The target is an SMI1/KNR4 family protein from Paenibacillus.

Target sequence: MRYNGIREIIGREPSKYQFEQISEAAVEKEIIDGIPQDFVDFLKEIGQGTLDDEFFQFFGCLVQADEFYDEFIREEDHEELKDVLLFGRKCTGDAAGFWTTEDWSIVEVWHDDDLALHPVEEATFEEYINQLFAPKGEQ

Starting minibinder sequence: MNKEEYKKKAEELFEKIEKVDFGNLDEIRDLMKEMMVVFLGFSDENVEYYLDKKFKYFRKVGSDKREKMVEKRFNFLVELFLDRFKKALSQ

In silico complex, binder last:
Amino acid sequence: MRYNGIREIIGREPSKYQFEQISEAAVEKEIIDGIPQDFVDFLKEIGQGTLDDEFFQFFGCLVQADEFYDEFIREEDHEELKDVLLFGRKCTGDAAGFWTTEDWSIVEVWHDDDLALHPVEEATFEEYINQLFAPKGEQ
Amino acid sequence: MNKEEYKKKAEELFEKIEKVDFGNLDEIRDLMKEMMVVFLGFSDENVEYYLDKKFKYFRKVGSDKREKMVEKRFNFLVELFLDRFKKALSQ
């Protein structure tokens, strides 16, 4: 399985990594043209939940960014948010998702930067989430 | 840490928060890290990665935009810290 390492991390510290599995029927509903396979594999193998005491939350689905930030979009034009499908959020108010018109590349939406899109250095969903699960220290 | 240690450390942090200079990026980063790691319980690795990315961007933008973004982010974390502190004391 793709995420065996992440499954071990979750099992080791269940108080910090609170995940639940998603039914196969629910996962199938999320499969659309262009969706990255490593994200689909995450839904199947890991599911949804929170990590690091709610530092980051995985939705278990894709959420339209302009709907997620609806209360913050007043009279400003944020047309680019319509092209972003979010897979999660940080407790800090920022969110992460796929920029569907830019090859489904990973992008963050920064609330403190007026909902601007901030592409990330990680090329794939798997690379992006590995840094979230990467507290490597023994303690 | 026990409840007395927690309360003492939180009060010391409140004093620093009240005196904060939003133009002092090093001080702000240290306070954000203390709030996030010590009081909100987030891992050092996740917090360092987050803060490194944010502050790399803050240092690139003009000073007016920088200070507004930093203040907005800092105040958001203060609200989370205050909420967590109030809940901890009510236990």
């Amino acid at each position: 399985m793709r995420y065996n390492g992440i499954r071990e991390i979750i099992g080791r510290e269940p108080s910090k990594y609170q995940f639940e599995q998603i039914s196969e029927a629910a996962v199938e509903k999320e499969i659309i043209d262009g969706i990255p396979q490593d994200f689909v594999d995450f839904l199947k193998e890991i599911g949804q939940g929170t990590l690091d005491d709610e530092f980051f939350q995985f939705f278990g689905c894709l959420v339209q960014a302009d709907e997620f930030y609806d209360e913050f979009i007043r009279e400003e034009d944020h047309e680019e948010l319509k092209d972003v499908l979010l897979f999660g959020r940080k407790c800090t108010g920022d969110a992460a998702g796929f920029w569907t018109t830019e090859d489904w590349s990973i992008v963050e939406v920064w609330h403190d930067d007026d909902l601007a899109l901030h592409p990330v250095e990680e090329a794939t969903f798997e690379e992006y989430i590995n840094q979230l699960f990467a507290p490597k220290g023994e303690q | 840490m026990n409840k007395e240690e927690y309360k003492k450390k939180a009060e010391e942090l409140f004093e620093k928060i009240e005196k904060v200079d939003f133009g002092n990026l090093d001080e702000i980063r240290d306070l954000m890290k203390e709030m996030m790691v010590v009081f909100l319980g987030f891992s050092d690795e996740n917090v360092e990665y987050y803060l490194d990315k944010k502050f790399k961007y803050f240092r690139k933008v003009g000073s007016d935009k920088r200070e507004k973004m930093v203040e907005k982010r800092f105040n958001f974390l203060v609200e989370l810290f205050l909420d967590r502190f109030k809940k901890a004391l009510s236990q």

All structures and binding effects here are computational predictions, with no experimental measurement behind them.

Problem: Would Phe42Lys, in a binder loop, be considered an affinity-maturing change?

Solution: No, predicted affinity stays flat. Phenylalanine lies against the target's Asp52, Asp53, Phe55 and Cys91. Lysine still touches Phe55, and forms a salt bridge and a backbone hydrogen bond with Asp53. Charge pairing may simply offset the lost aromatic packing. The starting design remains the incumbent, the best so far.

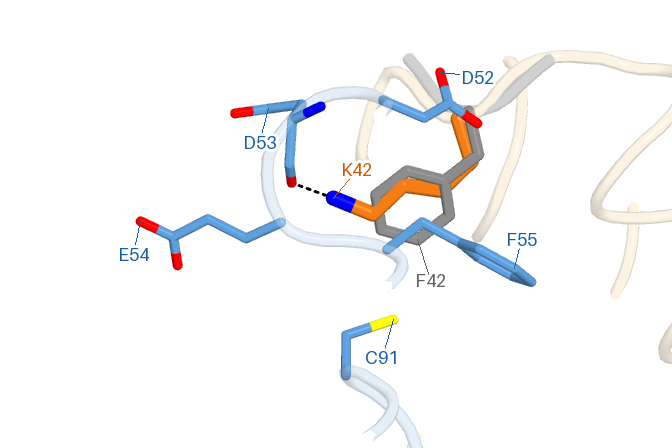
Phe42Lys near the target's Asp52, Asp53, Phe55 and Cys91, with the old side chain gray, the new one orange and target residues blue. These views use one predicted model apiece and draw its polar contacts as dashes; the text goes by what most predictions agree on, which may be fewer bonds.

Problem: Is it correct to say that Tyr49Gln, in the binder's third helix, outperforms the incumbent?

Solution: Incorrect; predicted binding is on par. Tyrosine hydrogen-bonds to the target's Glu122 and rests on Gln131, while glutamine only hydrogen-bonds to Gln131. The ring appears dispensable, but the incumbent stays.

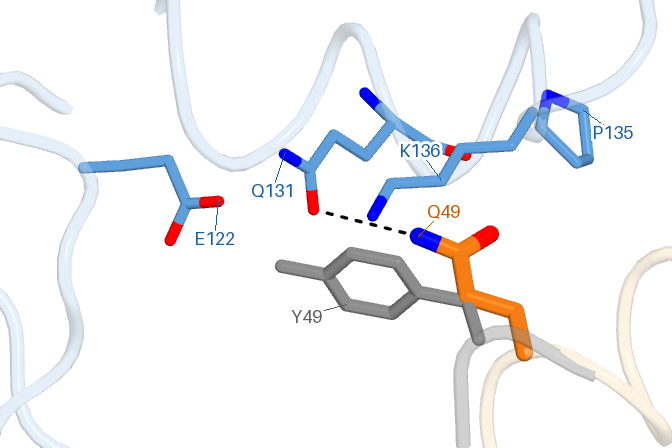
Tyr49Gln with the target's Glu122, Gln131, Pro135 and Lys136.

Problem: Does Lys65Arg, in the fourth helix, strengthen the binder's hold on the target?

Solution: No, modelled binding gets weaker, and Lys65 stays. Both side chains form a salt bridge with the target's Asp113. With arginine, however, the binder's Tyr57 loses its hydrogen bond to Asp113, and its Met69 loses contact with the target's Asp112. The broader charged group may unsettle these neighbours.

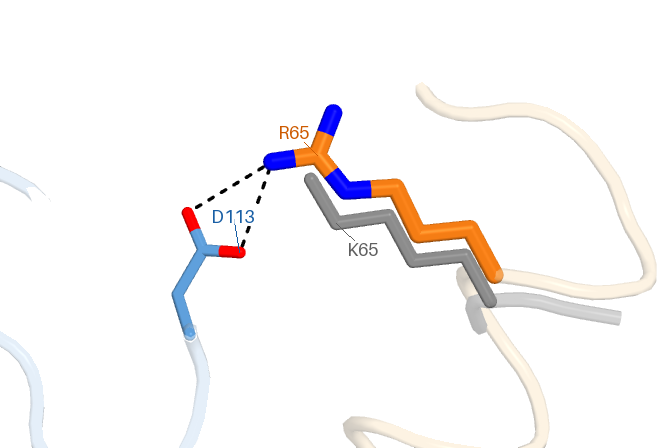
Lys65Arg with the target's Asp113.

Problem: How does binding shift, if at all, with Tyr49Asn?

Solution: It is not predicted to shift appreciably, so the incumbent stands. The short asparagine gives up tyrosine's contacts with the target's Glu122 and Gln131 and finds no lasting replacement, which suggests that they contribute little.

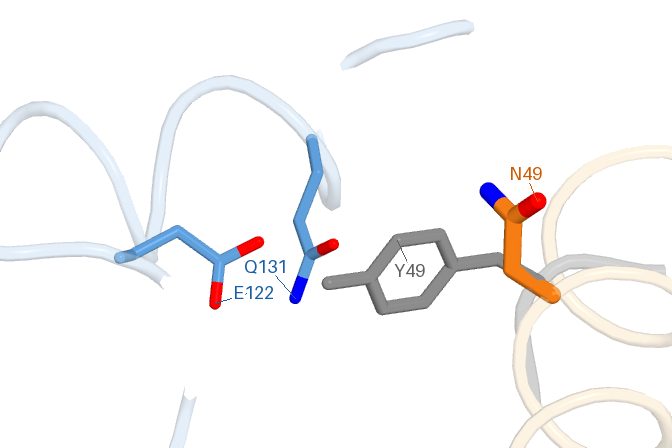
Tyr49Asn with the target's Glu122 and Gln131.

Problem: Would Gly41Glu, in the binder loop, count as affinity maturation?

Solution: No, computed affinity stays level, and the substitution is dropped. Glycine and glutamate alike only graze the target's Asp52 and Asp53, probably too loosely for the added negative charge to matter.

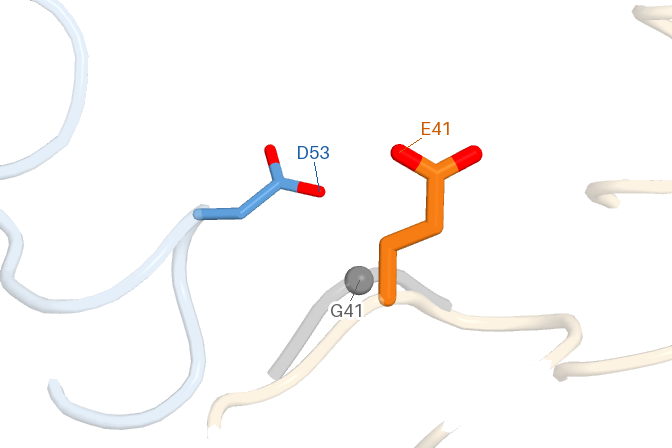
Gly41Glu with the target's Asp53.

Problem: Is it correct that Lys65Asn binds the target better than the incumbent?

Solution: Incorrect; it is predicted to underperform and is set aside. Short, neutral asparagine loses the salt bridge to the target's Asp113 and makes no stable contact. Since arginine also falls short, this position seems to need lysine's combination of charge, reach and a compact tip.

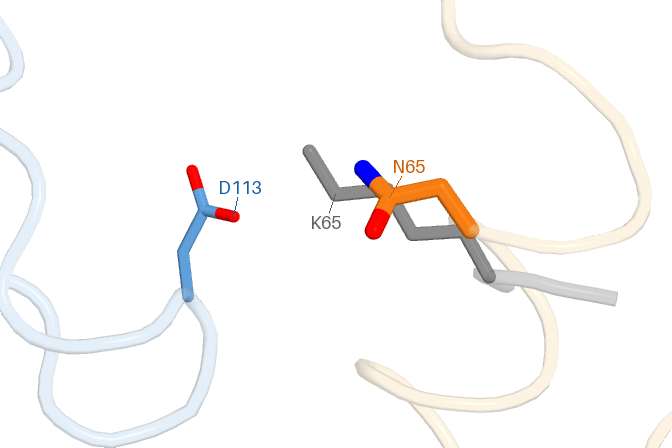
Lys65Asn with the target's Asp113.

Problem: Does Tyr49Lys tighten the binder's grip?

Solution: No, predicted binding stays roughly where it was. Lysine replaces tyrosine's contacts with a hydrogen bond to the backbone of the target's Gln131, and does not pair with the acidic Glu122. Position 49 looks tolerant, and the incumbent keeps its tyrosine.

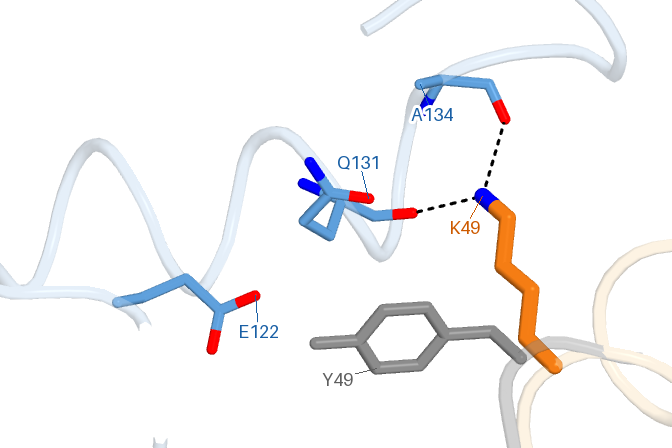
Tyr49Lys with the target's Glu122, Gln131 and Ala134.

Problem: What happens to binding with Tyr50Phe, in the third helix?

Solution: It shifts upward in the prediction, and this variant becomes the incumbent. Tyrosine sits against the target's Phe55, Lys90 and Thr92, and phenylalanine keeps the latter two. The tyrosine hydroxyl has no hydrogen-bond partner on the target, so removing it may avoid the cost of burying a polar group. Elsewhere, the binder's Lys72 gains a salt bridge to the target's Asp114, and its Phe76 meets the target's His111.

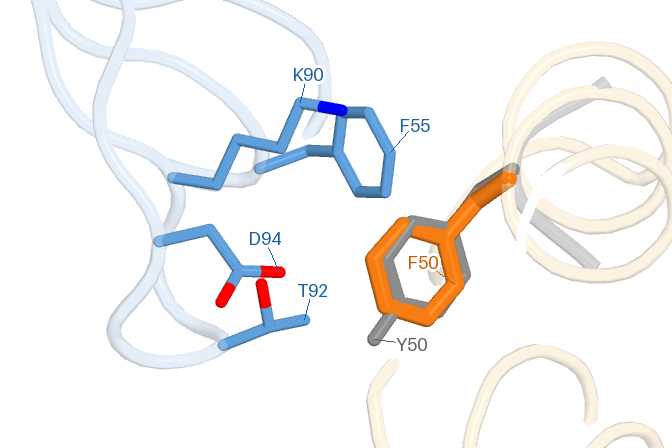
Tyr50Phe with the target's Phe55, Lys90, Thr92 and Asp94.

Problem: Would Phe50Trp+Lys72Arg, spanning the third and fourth helices, mature affinity?

Solution: No, the pair erodes predicted affinity and is discarded. Tryptophan adds packing on the target's Phe55 and hydrogen bonds to Thr92 and Asp94. Arginine keeps the salt bridge to the target's Asp114 but loses lysine's packing and backbone hydrogen bond at His111, which the binder's Phe76 also stops touching. Those losses may outweigh the gains, though this step cannot separate the substitutions.

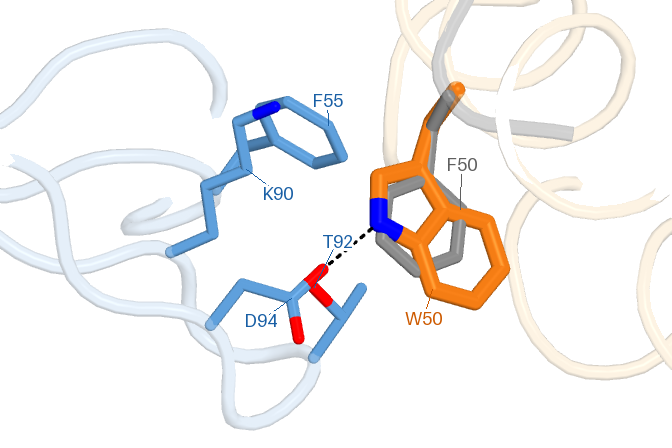
Phe50Trp with the target's Phe55, Lys90, Thr92 and Asp94.

Problem: Is it correct that Arg73Gln+Arg84Lys, both in the fourth helix, outperforms the incumbent?

Solution: Correct; it is predicted to bind better, and both substitutions carry forward. Glutamine gives up arginine's salt bridges to the target's Asp94 and Asp112 and its packing on Thr92, but keeps the hydrogen bond to Thr92's backbone and still lies against Asp112. Lys84 preserves the salt bridge to the target's Asp53. The contacts do not explain the gain, and neither substitution can be credited alone.

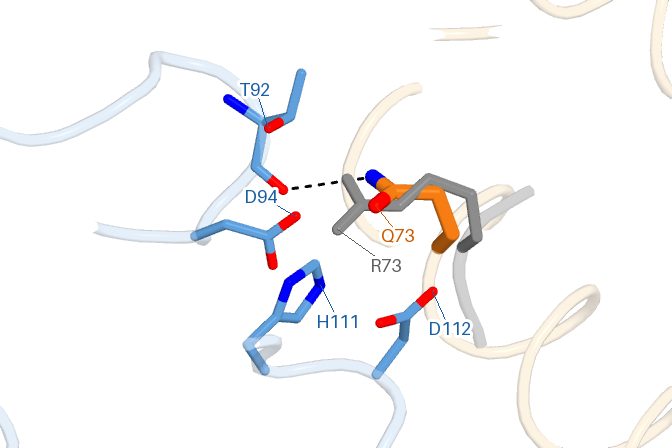
Arg73Gln with the target's Thr92, Asp94, His111 and Asp112.

Problem: Does Phe58Trp+Gln73Phe, in the third and fourth helices, strengthen the binder's hold?

Solution: No, modelled binding gets much weaker, and the incumbent stays. Phe58 only brushes the target's Asp112, whereas tryptophan hydrogen-bonds to it. Phe73 rests on the target's Thr92 but loses glutamine's backbone hydrogen bond there and its contact with Asp112. A nonpolar ring may be ill suited to this polar spot, although either substitution could contribute.

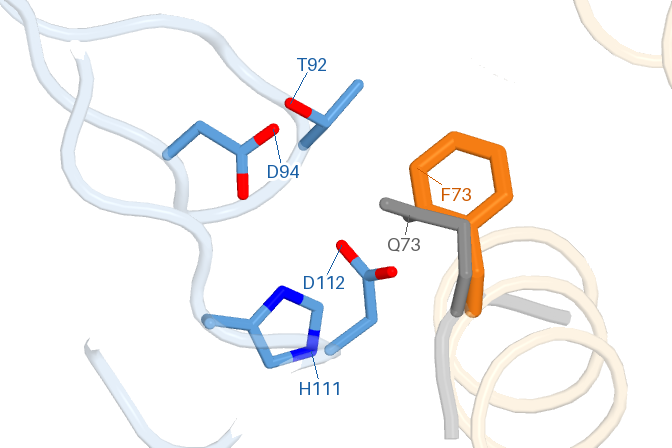
Gln73Phe with the target's Thr92, Asp94, His111 and Asp112.

Problem: How does binding respond to Leu40Met+Gln73Phe?

Solution: It shifts sharply downward in the prediction, so neither substitution is kept. At position 40, in the binder's second helix, both side chains only skim the target's Asp53. Phe73 touches the target's Thr92 and Asp112 but again lacks the backbone hydrogen bond. As the substitution shared by both steep drops, Gln73Phe is the likely cause, though it is never tested alone.

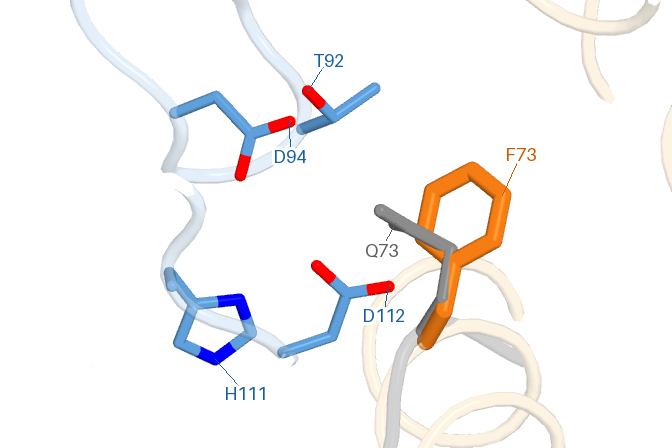
Gln73Phe with the target's Thr92, Asp94, His111 and Asp112.

Problem: Would Phe42Ile be considered an affinity-maturing change?

Solution: Yes, it matures predicted affinity and gives a new incumbent. Isoleucine keeps the contact with the target's Phe55 while letting go of Asp52, Asp53 and Cys91, and the binder's Glu45 regains contact with the target's Pro135. Lysine here made no difference in an earlier background, so a compact hydrophobic group may be the better fit beside Phe55.

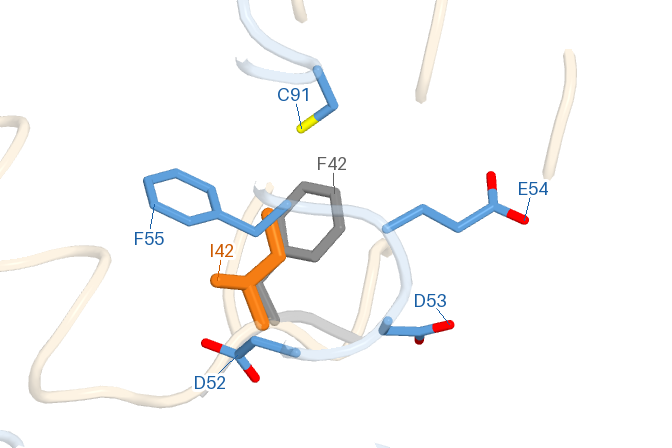
Phe42Ile with the target's Asp52, Asp53, Phe55 and Cys91.

Problem: Is it correct that Phe76Tyr, in the fourth helix, surpasses the incumbent?

Solution: Incorrect; computed performance is comparable, and Phe76 stays. Both rings lie against the target's Thr92, Gly93 and His111, and the added hydroxyl forms no hydrogen bond to the target.

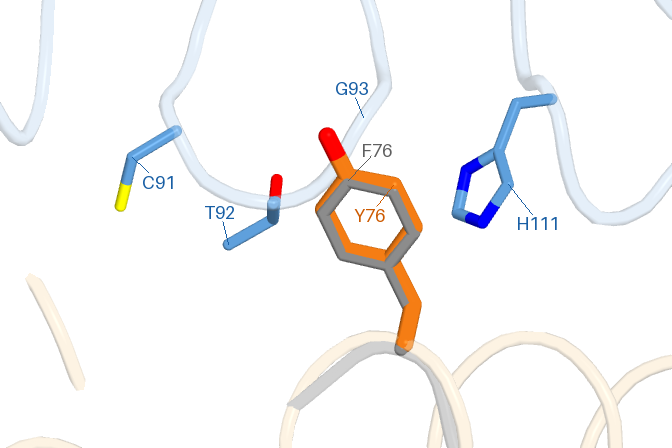
Phe76Tyr with the target's Cys91, Thr92, Gly93 and His111.

Problem: Does Leu80Tyr, in the same helix, strengthen binding?

Solution: No, predicted binding is about the same, so Leu80 remains. Tyrosine keeps leucine's contact with the target's Cys91 and adds a hydrogen bond to Glu54. Among other shifts, the binder's Lys84 loses its salt bridge to the target's Asp53, so gains and losses may cancel.

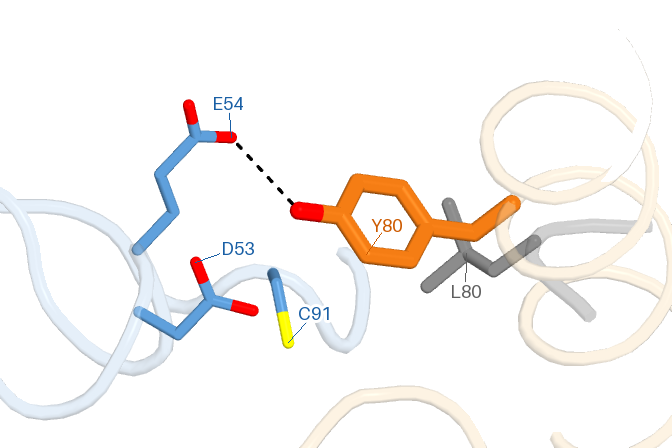
Leu80Tyr with the target's Asp53, Glu54 and Cys91.

Problem: How does binding shift, if at all, with Leu77Ile, also in the fourth helix?

Solution: The prediction shows no real shift, and the incumbent holds. Leucine scarcely reaches the target's Thr92 and isoleucine makes no persistent contact, so little seems to be at stake here.

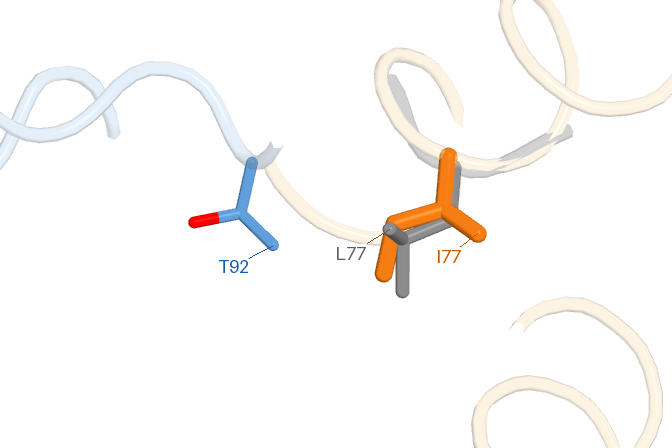
Leu77Ile with the target's Thr92.

The best design overall carries Phe42Ile+Tyr50Phe+Arg73Gln+Arg84Lys. It is predicted to bind far better than the start, and its interface is modelled with confidence.

Final sequence: MNKEEYKKKAEELFEKIEKVDFGNLDEIRDLMKEMMVVFLGISDENVEYFLDKKFKYFRKVGSDKREKMVEKQFNFLVELFLDKFKKALSQ

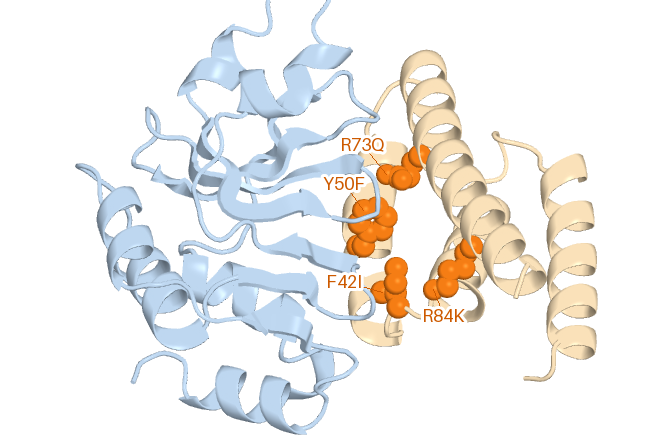
The final complex, with the target pale blue, the binder pale orange and side chains that differ from the start as orange spheres.

The predictions favor a binder that meets the target's Phe55 and its Cys91 to Gly93 stretch with moderately sized hydrophobic side chains: isoleucine at 42, phenylalanine at 50, phenylalanine or tyrosine at 76, and leucine at 80, where tyrosine is also tolerated. They favor a polar side chain at 73 that can hydrogen-bond to the backbone of the target's Thr92, with glutamine doing best in company with Lys84.

The target's acidic residues are met by lysines: the binder's Lys65 pairs with Asp113, Lys72 with Asp114 and Lys84 with Asp53. The binder's Lys53 and Lys54 also form salt bridges, its Ser43 and Asn46 hydrogen-bond to the target's Asp52, and its Tyr57 and Met69 cover the target's Trp110, although none of these is varied. Binder positions 41, 49 and 77 are indifferent to the substitutions tried.

The predictions argue against arginine or asparagine at 65, against Phe50Trp+Lys72Arg and, most strongly, against variants with phenylalanine at 73. Throughout, they appear to reward well-fitting side chains more than added contacts.